A tyrosine, flanked by leucines and small alanines, marked a helical face of FliT, a flagellar protein from Laribacter hongkongensis. That face was the site for the nanobody edited here. Every structure and binding effect below was computed, and none was measured.

Target sequence: MAMSEPVHELHSVLRQLEAWLNSSGEDVSQLEAALTRYSEQAALLADLLEQDSVPADQLSGLAELHQRVFALMQSRHADLAHQLSSERQVTRIQRAYGG

Starting nanobody: QVQLQESGGGLEQPGGSLRLSCATSGVNDGPIILGWYRQAPGKQRELVATFLFFMFEKYADFVEGRFTISRDNAKNTVYLQMNGLRPEDTAVYYCHAIEVDDEDGKIVRYWGQGTQVTVSS

The two are predicted to dock like this:
């Protein structure tokens, strides 16, 4: 396999998040679904990283994409927290992106 | 180049609270991992809590909801709020980061110097 399954899935969901964040972003159910999918795949990746089981070249692309998505979420964090219905997702945004 | 500086450790009573801080500098593109590990005397270093890509929080099972990781981007600082402290939480707590080096694309791992947390028995 050229790429770990969580790495591939994270690329997909982060591009989905990026597209949503760059749009007018009115379909909150799409945002919540993407954040849930992200959390699931991130947990799997975290386990692989603790085992030192992910090649470095797979991580560099994710880091760049994460940086772009993170900047977009940070600029909108208060608005996103207000729009989301899930207490877990609101708390995650406040802890990670709150200033 | 990433530099990590921990502070906020100290002596506390069981059930007490402490807040650890890790000041970061030189963090490029966002770290893959940025969080907290600990090492008690005679034990292996172990994960306490970490951010993955600043979007996912992972906690060790022994935390049992007592600790909370958070960050302040304006201050480039990651925090560990520790509540309900127990004697078994006594350890040196380390800030840890993993990032991809901008120049050569390789994984680089950083550790802070550590801050001592002691919970009296």

Residues were numbered sequentially along each chain, without an antibody numbering scheme. Each design was made from and compared with the template, the best binder up to that point.

## Design 1: M55Q

In CDR2, the binder's Met55 lay against target Tyr38 and His66, and its backbone hydrogen-bonded to Arg92. My guess from the prediction was that M55Q left binding unchanged. No reliable pose emerged to explain why a polar amide was tolerated, and the template stayed.

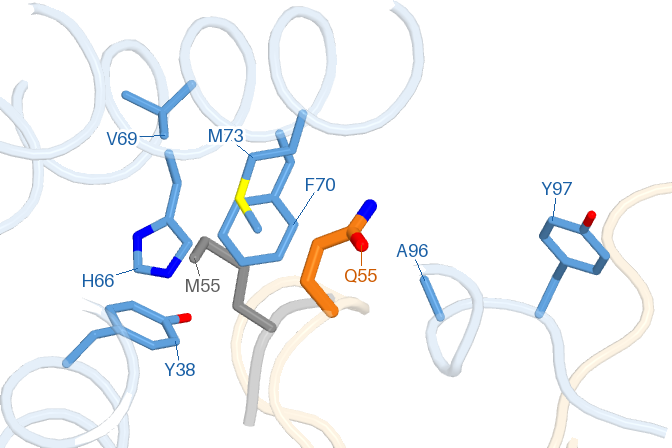
M55Q near target Tyr38, His66 and Phe70, with the old side chain gray, the new one orange and target residues blue. These views use one predicted model apiece and draw its polar contacts as dashes; only those that persist from model to model count as bonds in the text.

## Design 2: F54G and E57I

Also in CDR2, Phe54 touched target Phe70, and Glu57 formed a salt bridge with target Arg95. The pair was predicted to be unfavorable against FliT. Losing a ring or a charge could have been responsible, but the pose was too uncertain to say. Neither edit was kept.

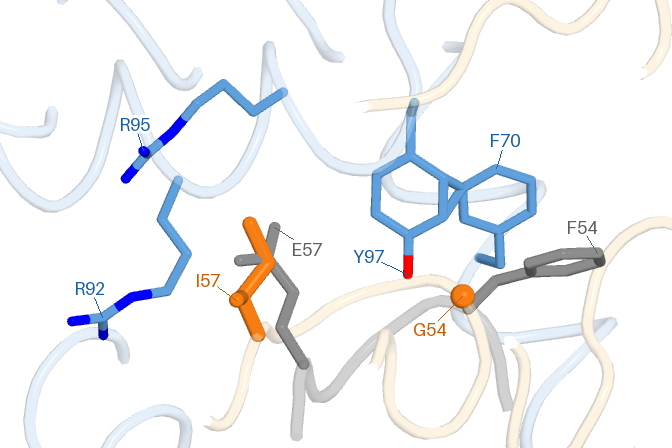
F54G and E57I near target Phe70, Arg92 and Arg95.

## Design 3: F56W

The binder's Phe56 rested on target Ser39, Ala42 and Ala43. Under F56W, predicted affinity moved downward, and the edit was dropped. The pose was again unreliable, though the larger indole may have fitted poorly against these small helix residues.

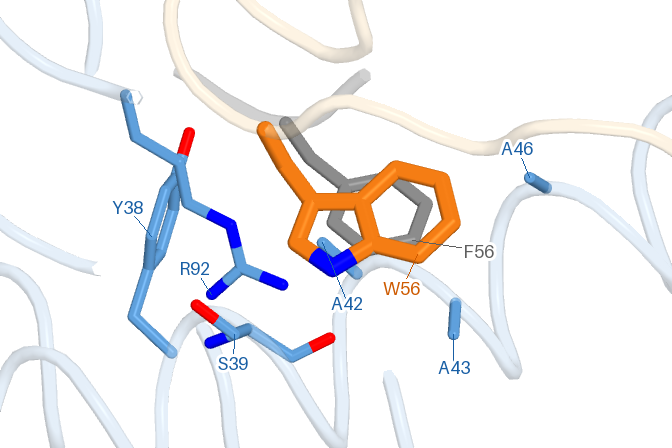
F56W beside target Ser39, Ala42 and Ala43.

## Design 4: P31I and M55L

Pro31 in CDR1 had no lasting target contact, while Met55 met target Tyr38, His66 and Arg92. The computed effect was favorable for binding, and both edits entered the template. Ile31 also lacked steady contacts, whereas Leu55 packed against target Tyr38, Arg92 and Tyr97. A branched hydrocarbon plausibly suited those rings and the arginine's nonpolar stem, but replacing proline could also have altered CDR1, so the credit remained shared.

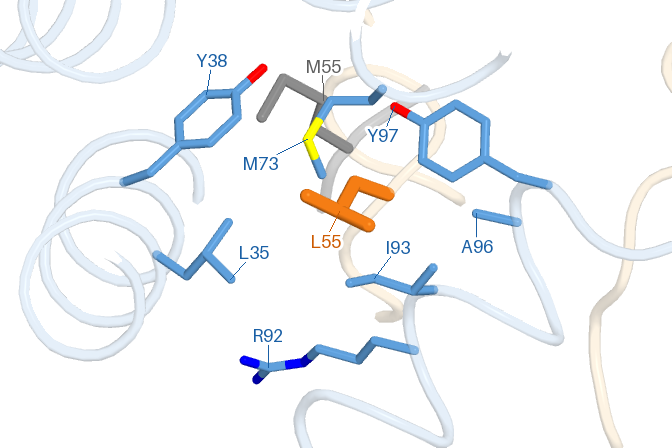
M55L among target Tyr38, Arg92 and Tyr97.

## Design 5: G105E

Gly105 in CDR3 only brushed target Ala56, Leu59 and Ser60. Relative to the template, modelled binding persisted unchanged. Glu105 merely grazed target Ala56 and Asp57, probably staying too peripheral for its charge to matter. It was not retained.

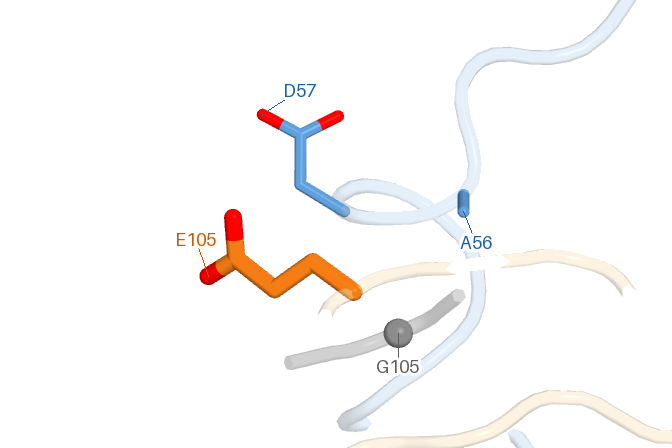
G105E near target Ala56 and Asp57, with the old binder laid onto the new pose.

## Design 6: K58R

Lys58 in CDR2 formed a salt bridge with target Asp47. The K58R variant was predicted to perform far better than the template, and replaced it. Arg58 kept the bridge and added a hydrogen bond to the backbone of target Ala43. Its broad guanidinium group probably helped by serving both partners at once. The binder's Phe51 also gained contact with target Arg95, and Glu57 a salt bridge with target Arg92.

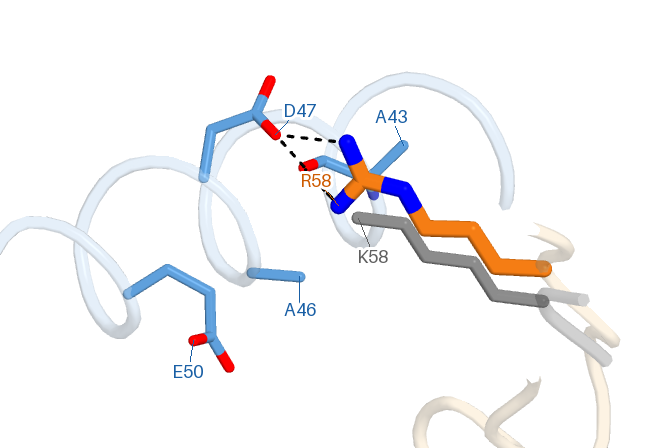
K58R beside target Ala43 and Asp47.

## Design 7: I32L and G105N

Ile32 in CDR1 lightly touched target Leu45 and Leu49, and Gly105 skimmed target Ala56, Leu59 and Ser60. My reading of the prediction was that the pair weakened binding. Leu32 remained marginal, while Asn105 lay against target Asp57. Further off, the binder's Phe54 lost target Phe70 and Phe51 lost target Arg95, suggesting a disturbance that reached CDR2. Both edits were discarded.

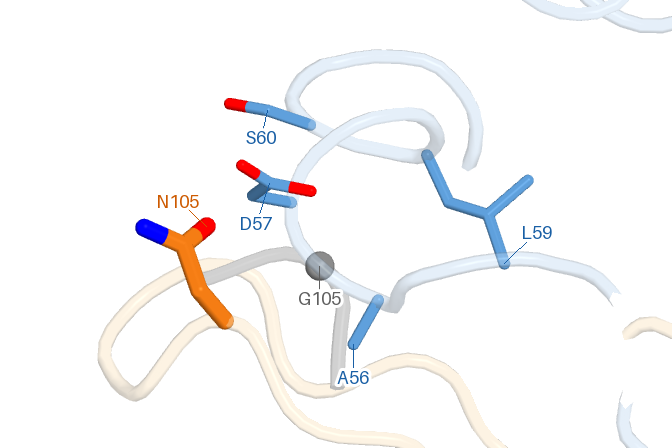
G105N near target Ala56, Asp57 and Ser60.

## Design 8: I32L and D102E

Ile32 grazed target Leu45 and Leu49, and Asp102 in CDR3 grazed target Gly61, Ala63 and Glu64. The modelled result against FliT was strongly unfavorable, so the template stood. Leu32 still made little contact. The longer Glu102 hydrogen-bonded to target Gln67, but Arg58 lost its bond to the target's Ala43 backbone. That trade may have been costly, although neither edit could be blamed alone.

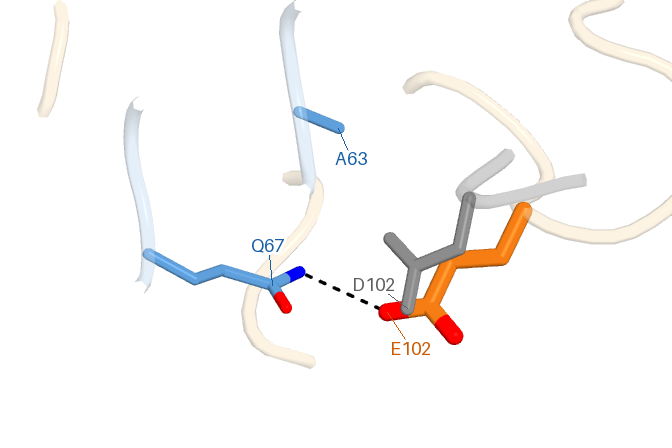
D102E near target Ala63 and Gln67.

## Design 9: L34I

Leu34 in CDR1 had no persistent contact with the target. With L34I, computed affinity fell, and leucine stayed. Ile34 made no steady contact either, yet the binder's Tyr37 lost target Glu50 and Phe51 lost target Arg95. Branching closer to the backbone may have changed the nanobody's internal packing and nudged its binding face.

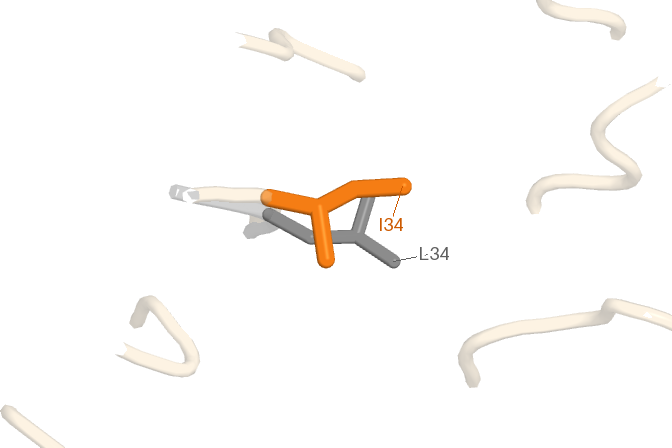
L34I, with no target residue close enough to be drawn.

## Design 10: F56W and R109M

Phe56 packed against target Tyr38, Ser39, Ala42 and Arg92. In CDR3, Arg109 formed a salt bridge with target Asp52 and hydrogen-bonded to the Leu49 backbone. The predicted effect was highly unfavorable for binding. The nanobody took a different pose, with Trp56 on target Leu35 and Leu84, and Met109 on Ala46. Adding bulk while removing a charged anchor probably undermined the original fit, and neither edit was kept.

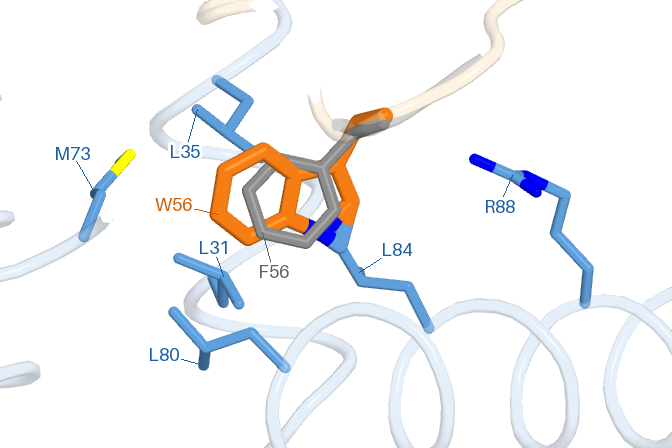
F56W near target Leu35 and Leu84, with the old binder laid onto the new pose.

## Design 11: F54E

The binder's Phe54 leaned on target Phe70. Compared with the template, predicted binding deteriorated sharply. Glu54 hardly reached that ring, and neighboring Leu55 lost target Tyr38. A carboxylate is costly to strip of water and likely made a poor partner for this nonpolar surface. Phenylalanine stayed.

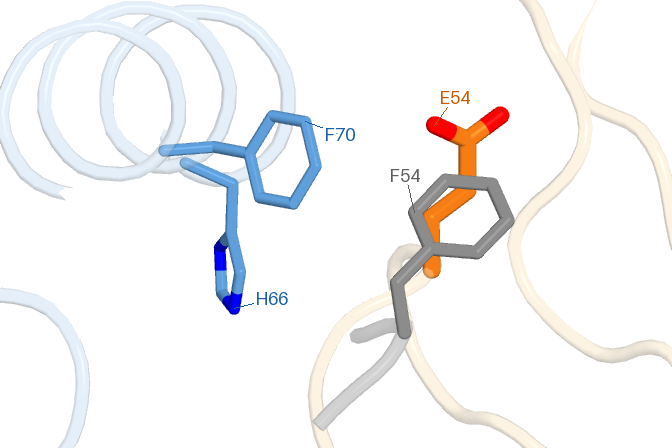
F54E near target His66 and Phe70.

## Design 12: F54K and R58H

Phe54 contacted target Phe70, while Arg58 held target Asp47 and the Ala43 backbone. In the model, this variant performed far worse than the template and was set aside. The pose shifted, Lys54 found no steady partner, and His58 only rested on target Ala43. Shorter and mostly uncharged, histidine seemed unable to reproduce arginine's bonds, though the lost phenylalanine could also have contributed.

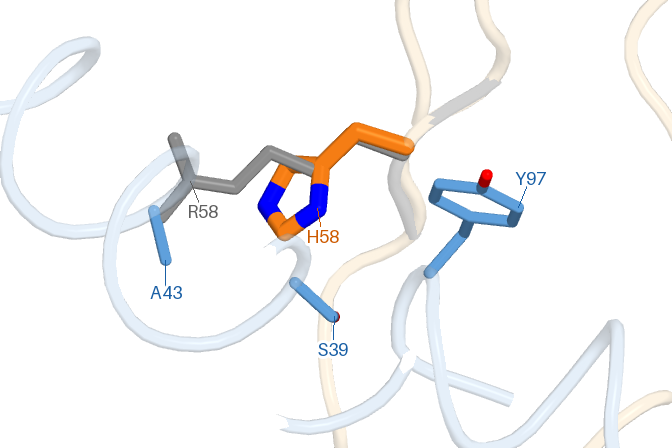
R58H near target Ser39 and Ala43, with the old binder laid onto the new pose.

## Design 13: L55F and F56W

Leu55 sat among target Tyr38, Arg92, Ala96 and Tyr97, and Phe56 against Tyr38, Ser39, Ala42 and Arg92. My expectation from the model was that the pair greatly weakened binding. Phe55 reached target Ile93 and Trp56 reached Ala43, but the binder's Leu52 lost target Ala43 and Ala46. Two enlarged neighbors may have crowded the loop away from the helix. The template was unchanged.

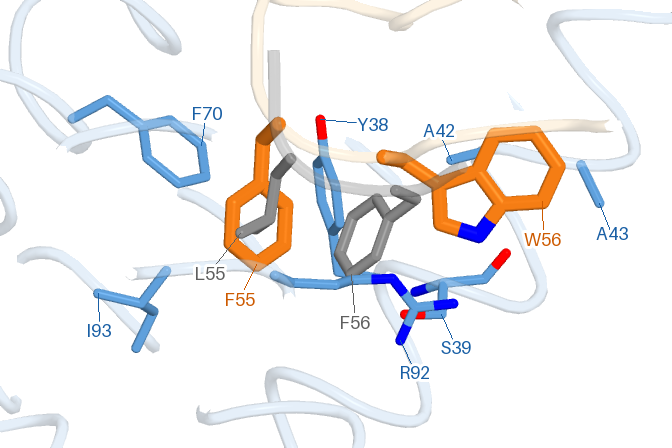
L55F and F56W among target Tyr38, Ala43, Arg92 and Ile93.

## Design 14: L55F and G105R

Leu55 touched target Tyr38, Arg92, Ala96 and Tyr97, and Gly105 lay loosely by target Ala56, Leu59 and Ser60. The prediction against FliT was unfavorable, and both edits were dropped. Phe55 spread to target Leu35, Met73 and Ile93, and Arg105 met Asp57. However, the binder's Arg58 and Asn73 lost their hydrogen bonds to the target backbone at Ala43 and Ala96, respectively. The added packing apparently did not repay those losses.

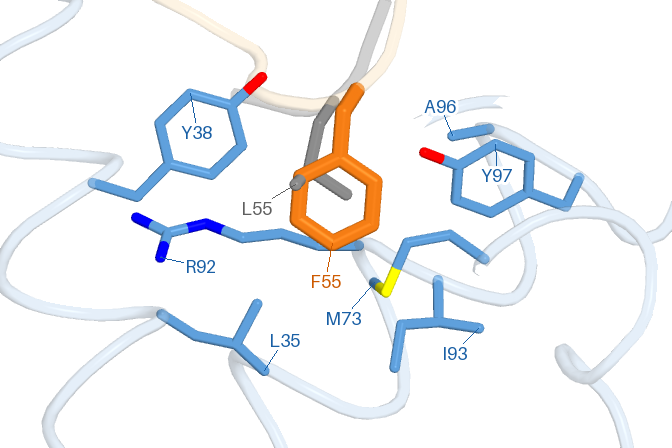
L55F among target Leu35, Met73, Ile93 and Tyr97.

## Design 15: L55F and F56Y

Leu55 and Phe56 shared target Tyr38 and Arg92, with Phe56 also covering Ser39 and Ala42. Under these edits, expected affinity moved downward, and neither was retained. Phe55 added target Phe70, Met73 and Ile93, while Tyr56 traded Tyr38 for Ala43 with no hydrogen bond evident for its hydroxyl. Every design containing Phe55 had fallen behind, hinting at excess bulk, but it was never tested alone.

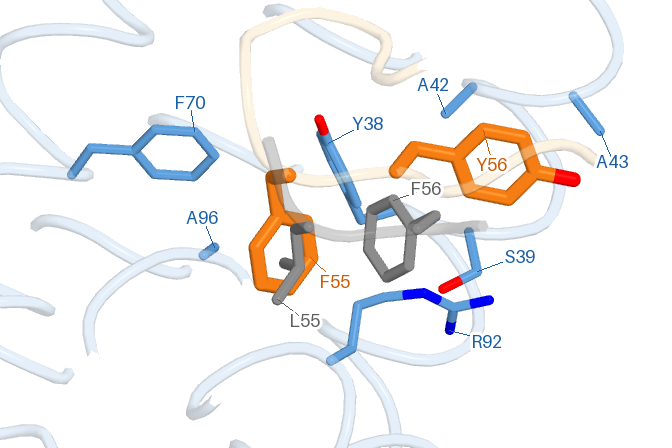
L55F and F56Y near target Tyr38, Ala43, Phe70 and Arg92.

## Design 16: F54Y and L55H

Phe54 met target Phe70, and Leu55 met target Tyr38, Arg92, Ala96 and Tyr97. The computed effect was very unfavorable for binding, leaving the template in place. In a shifted pose, Tyr54 had no stable contact, while His55 moved to target Phe70 and hydrogen-bonded to Gln67. The more polar pair may have suited the hydrophobic patch poorly, although glutamine had been tolerated at position 55 of the starting binder.

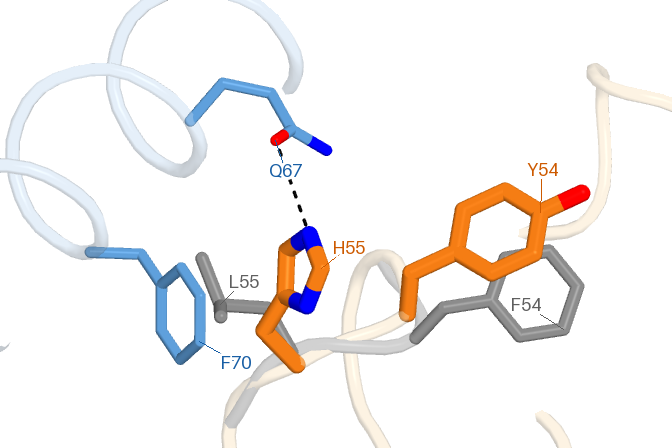
L55H and F54Y near target Gln67 and Phe70, with the old binder laid onto the new pose.

## Design 17: G105N

Gly105 made only glancing contact with target Ala56, Leu59 and Ser60. Relative to the template, predicted binding held steady, and the edit was not adopted. Asn105 just brushed target Ala56 and Ser60, consistent with a tolerant edge position. This pointed to I32L, alone or in combination, as the liability in design 7.

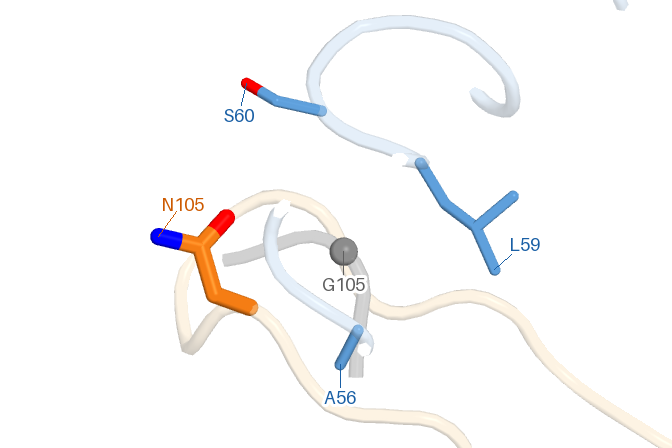
G105N beside target Ala56, Leu59 and Ser60.

## Design 18: F53G and E57I

In CDR2, Phe53 packed against target Leu10, Tyr38, Ala42, Leu45 and His66, and Glu57 formed salt bridges with target Arg88, Arg92 and Arg95. This variant was predicted to perform better than the template, and both edits were kept. Gly53 only grazed target Tyr38 and His66, while Ile57 lay along Arg92 and Arg95, presumably against their nonpolar stems.

The binder's Leu52 gained a backbone hydrogen bond to target Tyr38. Phe54 now sat among target Leu14, Leu17, Leu35, Tyr38, Val69, Phe70 and Met73, with backbone hydrogen bonds to Tyr38 and Tyr97. Glycine may have freed the loop to seat that ring deeply. E57I had also appeared in the lower-ranked design 2, where Phe54 was removed, but neither edit was isolated.

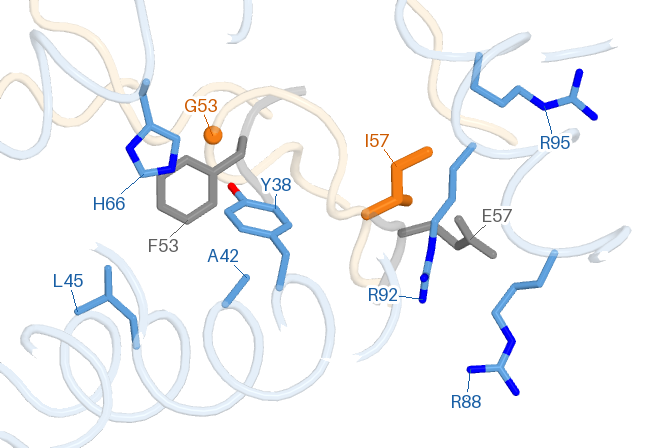
F53G and E57I near target Tyr38, His66, Arg92 and Arg95.

## The final binder

Design 18 was the best overall, carrying P31I, F53G, M55L, E57I and K58R. It was predicted to bind far better than the start, with a confidently modelled interface.

Final sequence: QVQLQESGGGLEQPGGSLRLSCATSGVNDGIIILGWYRQAPGKQRELVATFLGFLFIRYADFVEGRFTISRDNAKNTVYLQMNGLRPEDTAVYYCHAIEVDDEDGKIVRYWGQGTQVTVSS

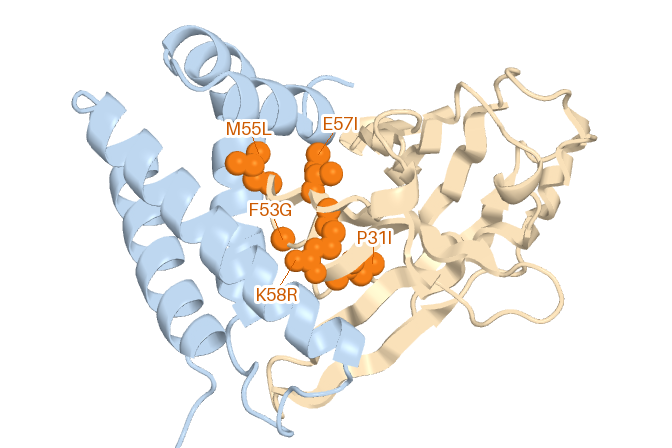
The final complex, with the target pale blue, the binder pale orange and side chains that differ from the start as orange spheres.

## What the target wanted

The predictions favored an interface carried by CDR2. They preferred phenylalanine at binder position 54, in the hydrophobic pocket around target Tyr38 and Phe70, and at 56, over target Ser39, Ala42 and Ala43. Arginine at 58, linking target Asp47 and the Ala43 backbone, gave the clearest single-edit gain. Leucine at 55 and isoleucine at 57 suited the surface around target Arg92, and glycine served at 53, though each arrived with a partner edit.

Around that core, the model placed the binder's Arg109 against target Asp52, and framework Arg71 and Asn73 against the target's Ala96 backbone. Binder position 105 tolerated glutamate or asparagine without gain.

The predictions argued against glutamate at 54, tryptophan at 56 and isoleucine at 34. Less directly, they disfavored other replacements of Phe54, rings at 55, leucine at 32 and the loss of either Arg58 or Arg109. Extra contacts from a larger side chain were no assurance of better predicted binding, especially when the loop's neighbors lost their hold.